The starting design was a nanobody of 123 residues, modelled against a phage protein from Eubacteriales, with its three CDR loops resting on a largely helical surface.

Target sequence: MKYNKSEIMKSAWEMVRKIKCSMSRALKEAWAEAKIKAMKSIKFVDGMEITSPNGFTRILNRWTKYDRDRVYINGGSRKGDGYVELNTGRAHLNGTLVYQEQIAEMILNMDFGA

Starting nanobody: QVQLVESGGGLVQAGGSLRLSCAASGFTSSLRSAGWYRQAPGKEREFVAAINWNNGNTYYADSVKGRFTISRDNAKNTVYLQMNSLKPEDTAVYYCAVFSGLTRLASEEFDYWGQGTQVTVSS

Here is the predicted structure of the unmutated complex.
């Protein structure tokens, strides 16, 4: 994947200016956002690994039945991290940890094909 | 800080069409999604449609599938809801909402909401 460092820096400065956060926090957020947005170039493959911007690796499994089309986030705890419902664009997470939310957003940005 | 301006509501006969618009301004570089919710008198606000700002994927409540179409124009920072084949049960105040990408994530409520626009469908 290629990242546009100029656009990332521009986004970070806009956060500092408009939201008044530190440059360090703004850069962390801008890089995470860039990594999430880059997922639109990634085609989903059942069983693929995904790594959150803050370094957690999980396995994605797709399950489709009746009116449900879900991507489960597995490979962590036995209970799993939850799932994204592709028919609604909503995440159903087994927690509120940053990596769980980041992975859910990455899934929502992926290419699932037509 | 995102400001939302909704337009396009009004009175229409059953079977008719309306197009709602929601223009976003302010800090719009981190928008992740935008959507529409509606609230009829005495009822809870309900999801209508959403669109992913980055890849354009769309999502619809079952009650509007095939009749409503959500779209976006990223250059104008505007989201649209085309409402066709309107029914009296579609009567509600329609709210535009956007989800910012900073610390609020997919499972959260939208960060910013419009004031709402009234849609009334007469039989």

Residues are numbered sequentially along each chain, without an antibody numbering scheme. All structures and outcomes here came from structure prediction, and measured binding might differ.

In CDR1, Phe27 lay against the target's Glu14 and Lys18, Ser29 hydrogen-bonded to Glu14 and through its backbone to Lys37, and Arg32 leaned on Glu105. In CDR2, Asn52, Asn54 and Asn55 hydrogen-bonded to the target's backbone at Lys37, Leu108 and Asn109, while Tyr59 covered the target stretch from Leu86 to Gly89. CDR3 placed Leu102 on the target's Met15 and Ile19. Each variant was built on and compared with the best design so far, called the template, which was initially this starting design.

Leu105Gly/Ala106Asn changed two CDR3 residues that had no stable contact with the target. Computed binding went down, and the model could not place the variant with confidence. Lost contacts do not explain this, although glycine may have made the loop more flexible and costlier to order.

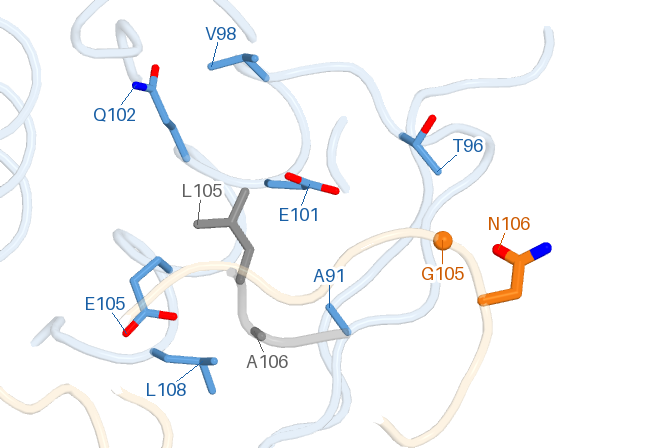
Leu105Gly/Ala106Asn overlaid on the template's pose near target Ala91, Glu101 and Leu108, with old side chains gray, new ones orange and target residues blue. In every panel, a dashed line is a polar contact in that particular model; the description keeps to bonds found in a majority of the models.

Phe27Ile/Ala106Ser replaced the ring lying on the target's Glu14 and Lys18, along with the non-contacting alanine. The pair was predicted to weaken binding and left the pose uncertain. The carbon stems of glutamate and lysine can support a flat ring, and isoleucine may have covered them less well.

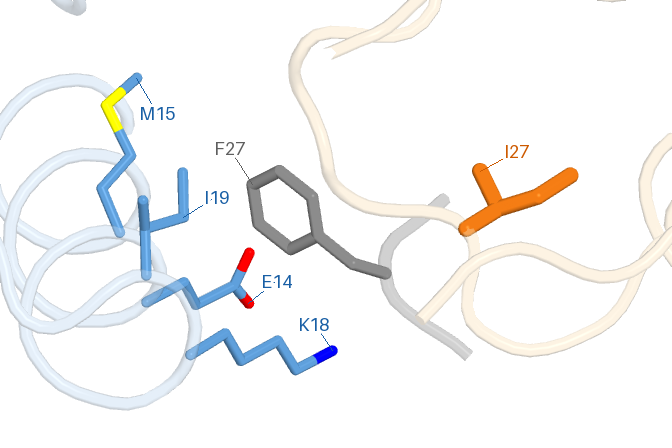
Phe27Ile beside target Glu14, Met15, Lys18 and Ile19.

In Ser29Glu/Ser30Arg, the first serine had hydrogen-bonded to the target's Glu14 and Lys37, and the second had only grazed Met15 and Glu33. This variant ranked worse, with no reliable placement. A plausible cause was that glutamate removed a hydroxyl donor and brought a negative charge close to Glu14.

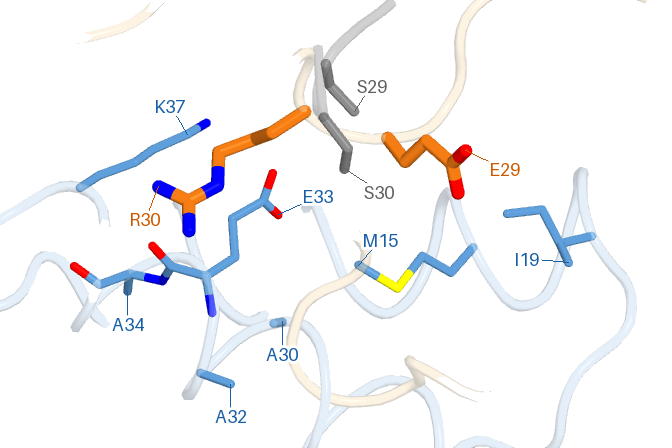
Ser29Glu/Ser30Arg overlaid on the template's pose near target Met15, Glu33 and Lys37.

Arg32Trp/Tyr59His altered the arginine resting on the target's Glu105 and the tyrosine spanning Leu86 to Gly89. Computed binding fell sharply, and no dependable pose emerged. Losing a positive charge beside an acid could have mattered, as could shrinking the ring at position 59.

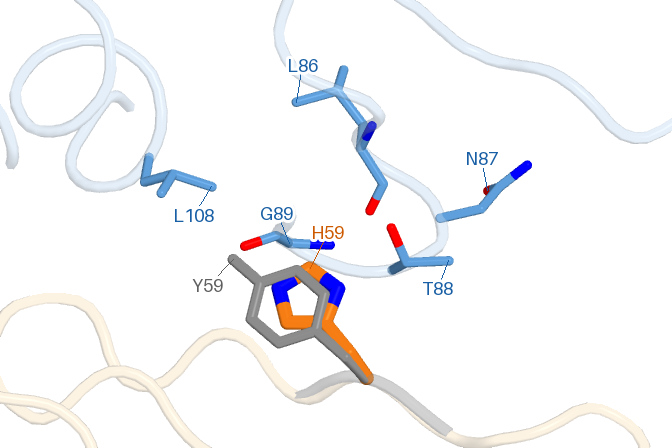
Tyr59His overlaid on the template's pose beside target Leu86 to Gly89 and Leu108.

Arg104Ser/Ser107Glu involved two CDR3 residues without persistent target contacts. It was predicted to be very harmful, and its position on the target was unresolved. The starting contacts offer no explanation, but the loop became more negative, which may have been unfavorable near a surface carrying several glutamates.

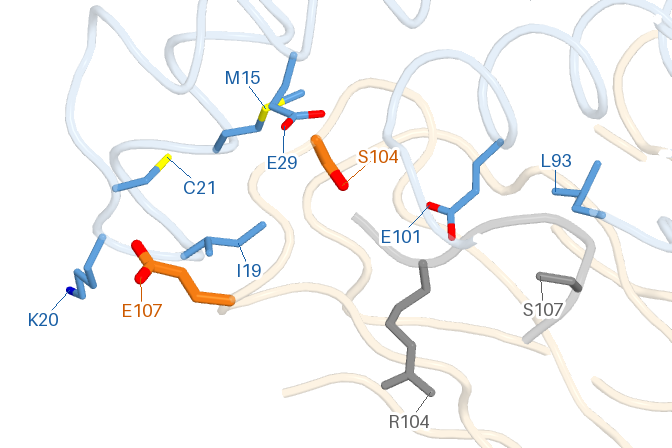
Arg104Ser/Ser107Glu overlaid on the template's pose near target Ile19, Glu29 and Glu101.

Ser29Asp/Asn57Arg exchanged the serine bonded to the target's Glu14 and Lys37, and a CDR2 asparagine that brushed Leu108 and Met110. The variant ranked far worse and could not be positioned reliably. As with glutamate at position 29, repulsion from Glu14 was a reasonable suspect, though neither acid was tested alone.

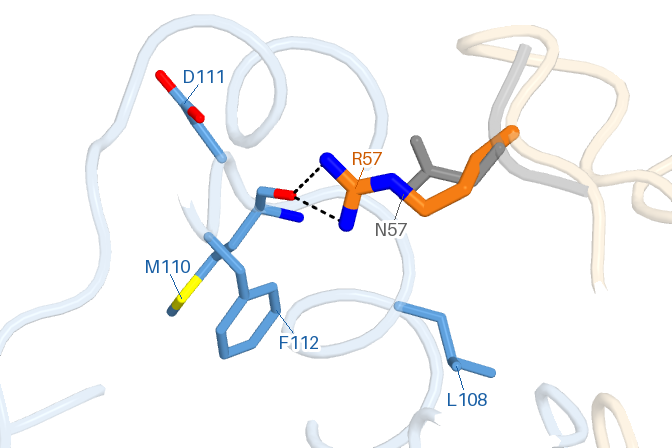
Asn57Arg near target Leu108, Met110, Asp111 and Phe112.

Gly26Trp/Leu105Tyr put aromatic rings in place of a glycine just reaching the target's Lys18 and a leucine with no lasting contact. Predicted binding weakened greatly, without a trustworthy pose. Glycine allows backbone shapes that other residues resist, so tryptophan may have distorted CDR1, or either ring may have been too bulky.

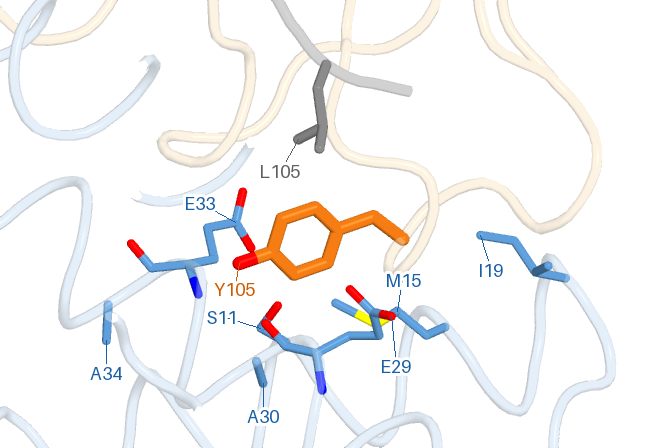
Leu105Tyr overlaid on the template's pose near target Met15, Ile19 and Glu33.

Phe27Arg/Ser30Ile removed the ring from the target's Glu14 and Lys18 and enlarged the serine at the edge of Met15 and Glu33. A large drop in computed binding followed, and the placement was uncertain. Arginine might in principle have paired with Glu14, but it also brought a like charge toward Lys18 and gave up the aromatic surface.

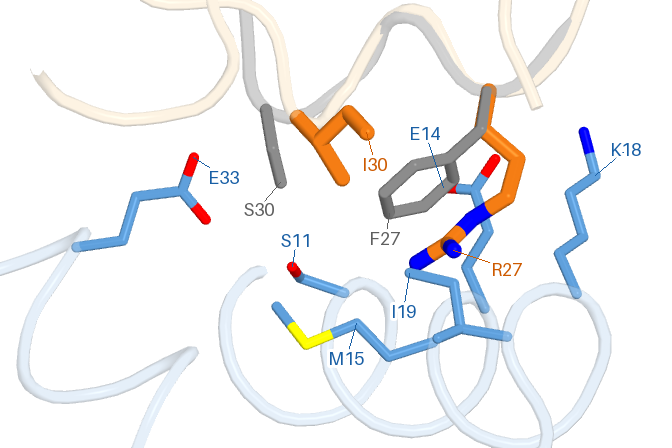
Phe27Arg/Ser30Ile overlaid on the template's pose near target Glu14, Met15, Lys18 and Glu33.

Phe27Asn/Thr103Leu changed the same phenylalanine and a CDR3 threonine in marginal contact with the target's Arg25 and Glu101. These mutations were predicted to be harmful, and the model settled on no clear pose. A small polar amide was probably a poor substitute for the ring's packing.

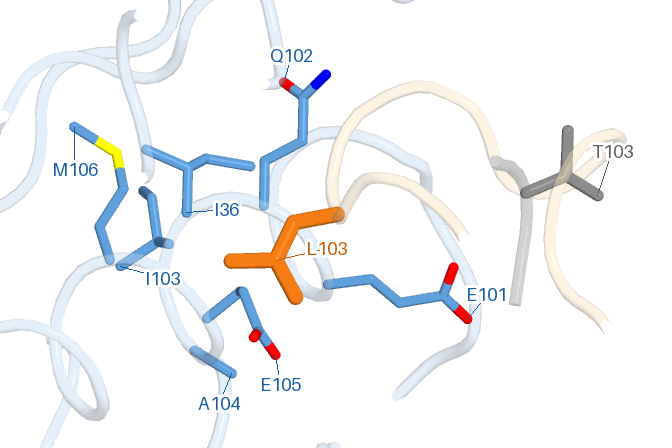
Thr103Leu overlaid on the template's pose near target Ile36, Glu101 and Glu105.

Phe27Asn/Arg32Ser shortened both the side chain on the target's Glu14 and Lys18 and the one on Glu105. It ranked far worse than the template, again without a secure placement. The loss exceeded that of Phe27Asn/Thr103Leu, suggesting a role for Arg32, although the differing partner mutations prevented a clean comparison.

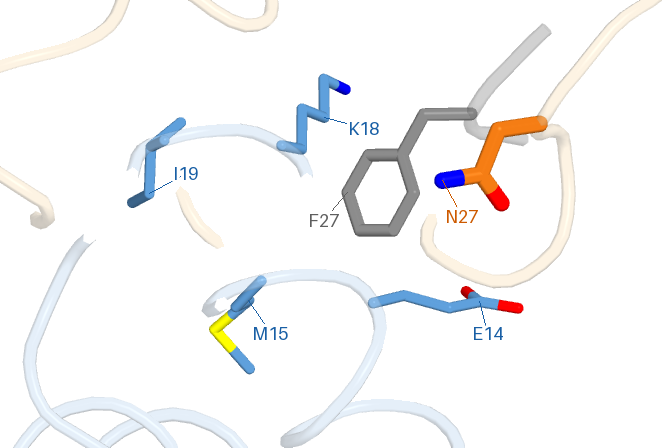
Phe27Asn beside target Glu14, Met15, Lys18 and Ile19.

Phe99Arg/Leu102Phe altered a CDR3 phenylalanine with no regular target contact and the leucine on the target's Met15 and Ile19. Computed binding went up, and this variant became the template. The pose shifted, bringing Phe102 against the target's Ile36, while Arg99 still had no steady partner. The binder's Thr28 now packed against Lys18, and its Asn55 hydrogen-bonded to the backbone of Met110. The larger ring may have suited the hydrophobic surface and the added charge the acidic surroundings, but their contributions could not be separated.

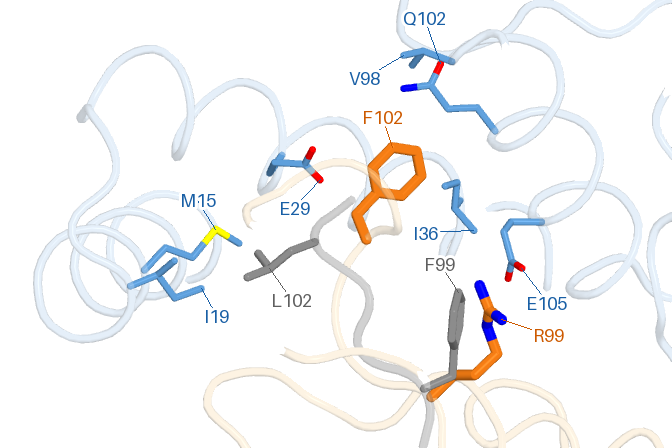
Phe99Arg/Leu102Phe with target residues including Met15, Ile19, Ile36 and Glu105.

In the new template, Ser30 hydrogen-bonded to the target's Lys37 and Arg104 formed a salt bridge with Glu101, and Ser30Leu/Arg104Lys replaced both. The change was predicted to weaken binding. In an altered pose, Leu30 packed on the target's Met15, while Lys104 only skimmed Arg25. New hydrogen bonds reached target Glu29, Glu105 and Asn109, but Thr28 lost its packing on Lys18, and Asn52 and Asn54 lost their bonds to the backbone of Leu108 and Lys37. Keeping a positive charge had not kept the salt bridge, perhaps because lysine lacks arginine's reach and broad hydrogen-bonding head.

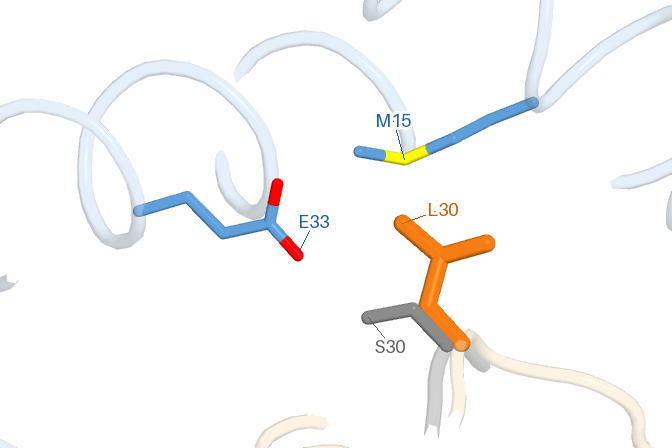
Ser30Leu near target Met15 and Glu33, with the template overlaid on the variant's pose.

Ser30Gln/Gly101Leu changed the serine bonded to the target's Lys37 and a CDR3 glycine with no consistent contact. The variant ranked better and was adopted as the template. Gln30 lightly touched the target's Ser11, Glu14 and Met15, and Leu101 packed against Glu33. As the pose moved, the binder's Arg99 gained a salt bridge with Glu105, Arg104 packed on Glu101, and Leu105 reached Ala91. Thr28's packing on Lys18 and Asn55's packing on Asn109 and bond to Met110 were lost. Leucine may have filled a gap and steadied CDR3, though glutamine could share the credit.

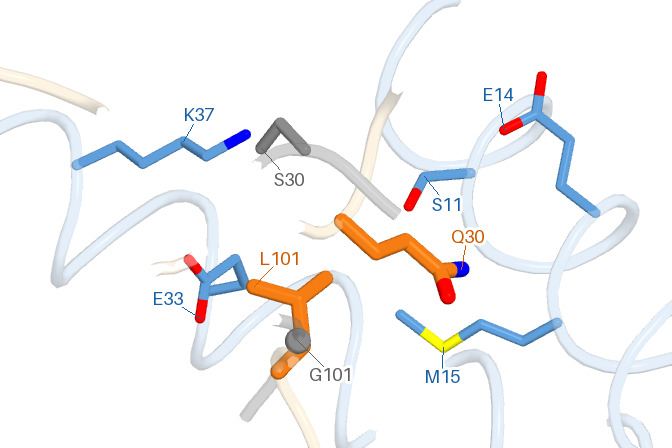
Ser30Gln/Gly101Leu with target Ser11, Glu14, Met15, Glu33 and Lys37.

Thr28Asp/Arg104Phe replaced a threonine now at the fringe of the target's Lys18 and the arginine that packed and paired with Glu101 and hydrogen-bonded to the backbone of Thr96. Computed binding dropped steeply, and no convincing pose remained. Phenylalanine can form neither polar interaction, which was the likelier cause, since serine and lysine at this position had also appeared in poorer variants.

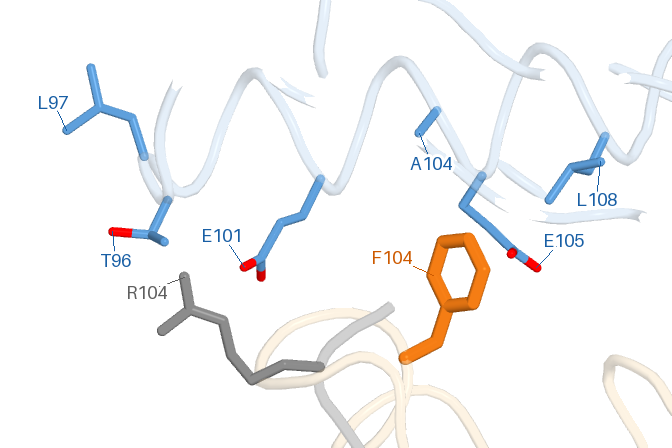
Arg104Phe near target Thr96, Glu101 and Glu105.

Leu101Ile/Leu105Ile exchanged two leucines for their isomer. The first lay on the target's Glu33, and the second on Ala91, Ala104 and Leu108, with a backbone hydrogen bond to Glu101. The pair was predicted to strengthen binding and was carried into the template. Ile101 stayed on Glu33, and Ile105 packed on the target's Ala91, Glu105 and Leu108. The binder's Phe27 gained packing on Glu14, while Arg104 lost its bond to Thr96. Isoleucine branches closer to the backbone and may have stiffened the loop or fitted more closely, but the contacts alone did not settle this.

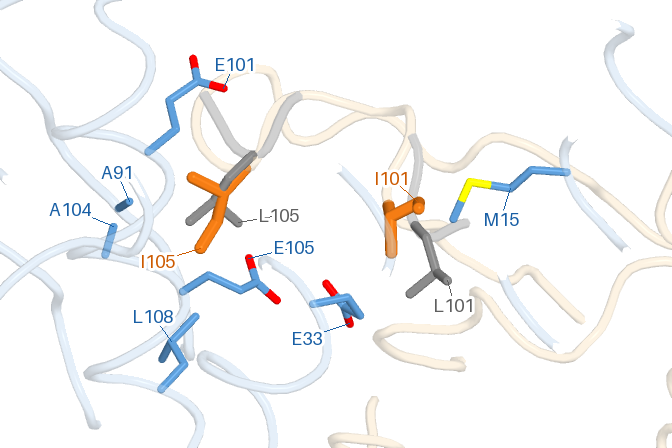
Leu101Ile/Leu105Ile with target residues including Glu33, Ala91, Glu105 and Leu108.

Phe27Asp/Asn54Trp replaced the ring now covering the target's Glu14, Met15 and Lys18, and the asparagine that lay on Lys37 and hydrogen-bonded with Lys37, Lys40 and Asn109. It was predicted to be strongly harmful. Asp27 packed against Lys18 and formed a salt bridge with it, and Trp54 packed on the target's Glu33, Ile36 and Lys37. However, position 54's hydrogen bonds vanished, as did Asn55's bond to the backbone of Asn109. The new contacts apparently could not repay the loss of aromatic coverage and a fitted polar network.

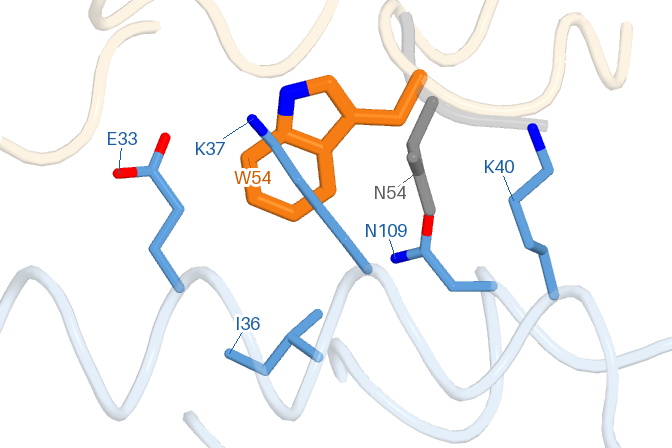
Asn54Trp with target Glu33, Ile36, Lys37, Lys40 and Asn109.

Asn55Asp/Tyr59Trp changed an asparagine that touched the target's Lys40 and bonded to the backbone of Leu108 and Asn109, and the tyrosine on Thr88 and Gly89. This variant ranked far worse and had no well-defined pose. Aspartate cannot donate side-chain hydrogen bonds to backbone carbonyls as asparagine can, and tryptophan may have fitted poorly where tyrosine had lain.

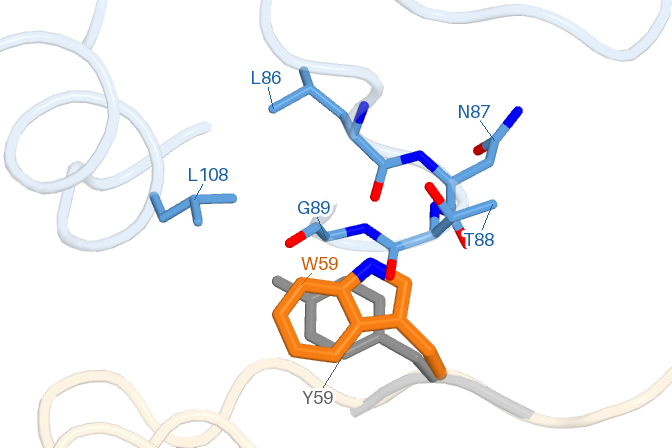
Tyr59Trp overlaid on the template's pose beside target Leu86 to Gly89 and Leu108.

The best design overall was the template carrying Ser30Gln/Phe99Arg/Gly101Ile/Leu102Phe/Leu105Ile. It ranked far better than the start, and its interface was predicted with confidence.

Final nanobody: QVQLVESGGGLVQAGGSLRLSCAASGFTSQLRSAGWYRQAPGKEREFVAAINWNNGNTYYADSVKGRFTISRDNAKNTVYLQMNSLKPEDTAVYYCAVRSIFTRIASEEFDYWGQGTQVTVSS

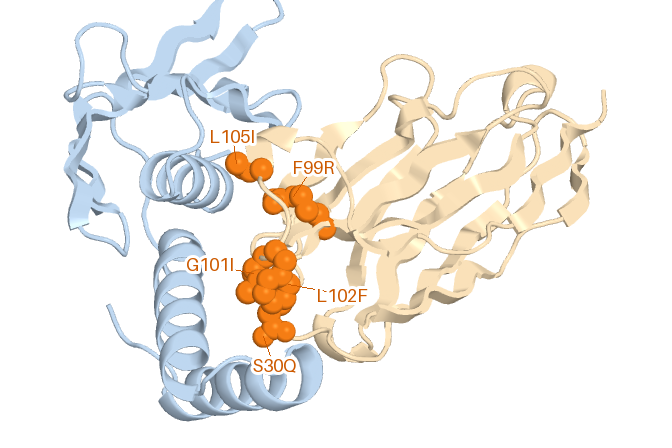
The final complex, with the target pale blue, the binder pale orange and side chains that differ from the start shown as orange spheres.

For this target, the predictions favored a CDR3 combining hydrophobic packing with well-placed charges. In the final model, Ile101 lay on the target's Glu33, Phe102 on Ile19, and Ile105 on Ala91, Glu105 and Leu108. Arginines answered the target's acids, with Arg32 pairing with Glu33 and Glu105, Arg99 with Glu105, and Arg104 with Glu101. The binder's Glu108 supplied the opposite charge for the target's Arg90.

In CDR1, the favored arrangement was phenylalanine at position 27 over the target's Glu14, Met15 and Lys18, with neutral polar residues nearby, Ser29 bonding to Glu14 and Gln30 to Ser11. In CDR2 it was asparagines at 52, 54 and 55, bonding to the target's backbone, and tyrosine at 59 over Thr88 and Gly89.

The predictions argued against replacing Phe27, Arg32, Tyr59 or Arg104, putting an acid at position 29, using glycine or tyrosine at 105, or trading the CDR2 amides for bulk or charge. Because mutations always came in pairs, these preferences remain inferences about individual positions.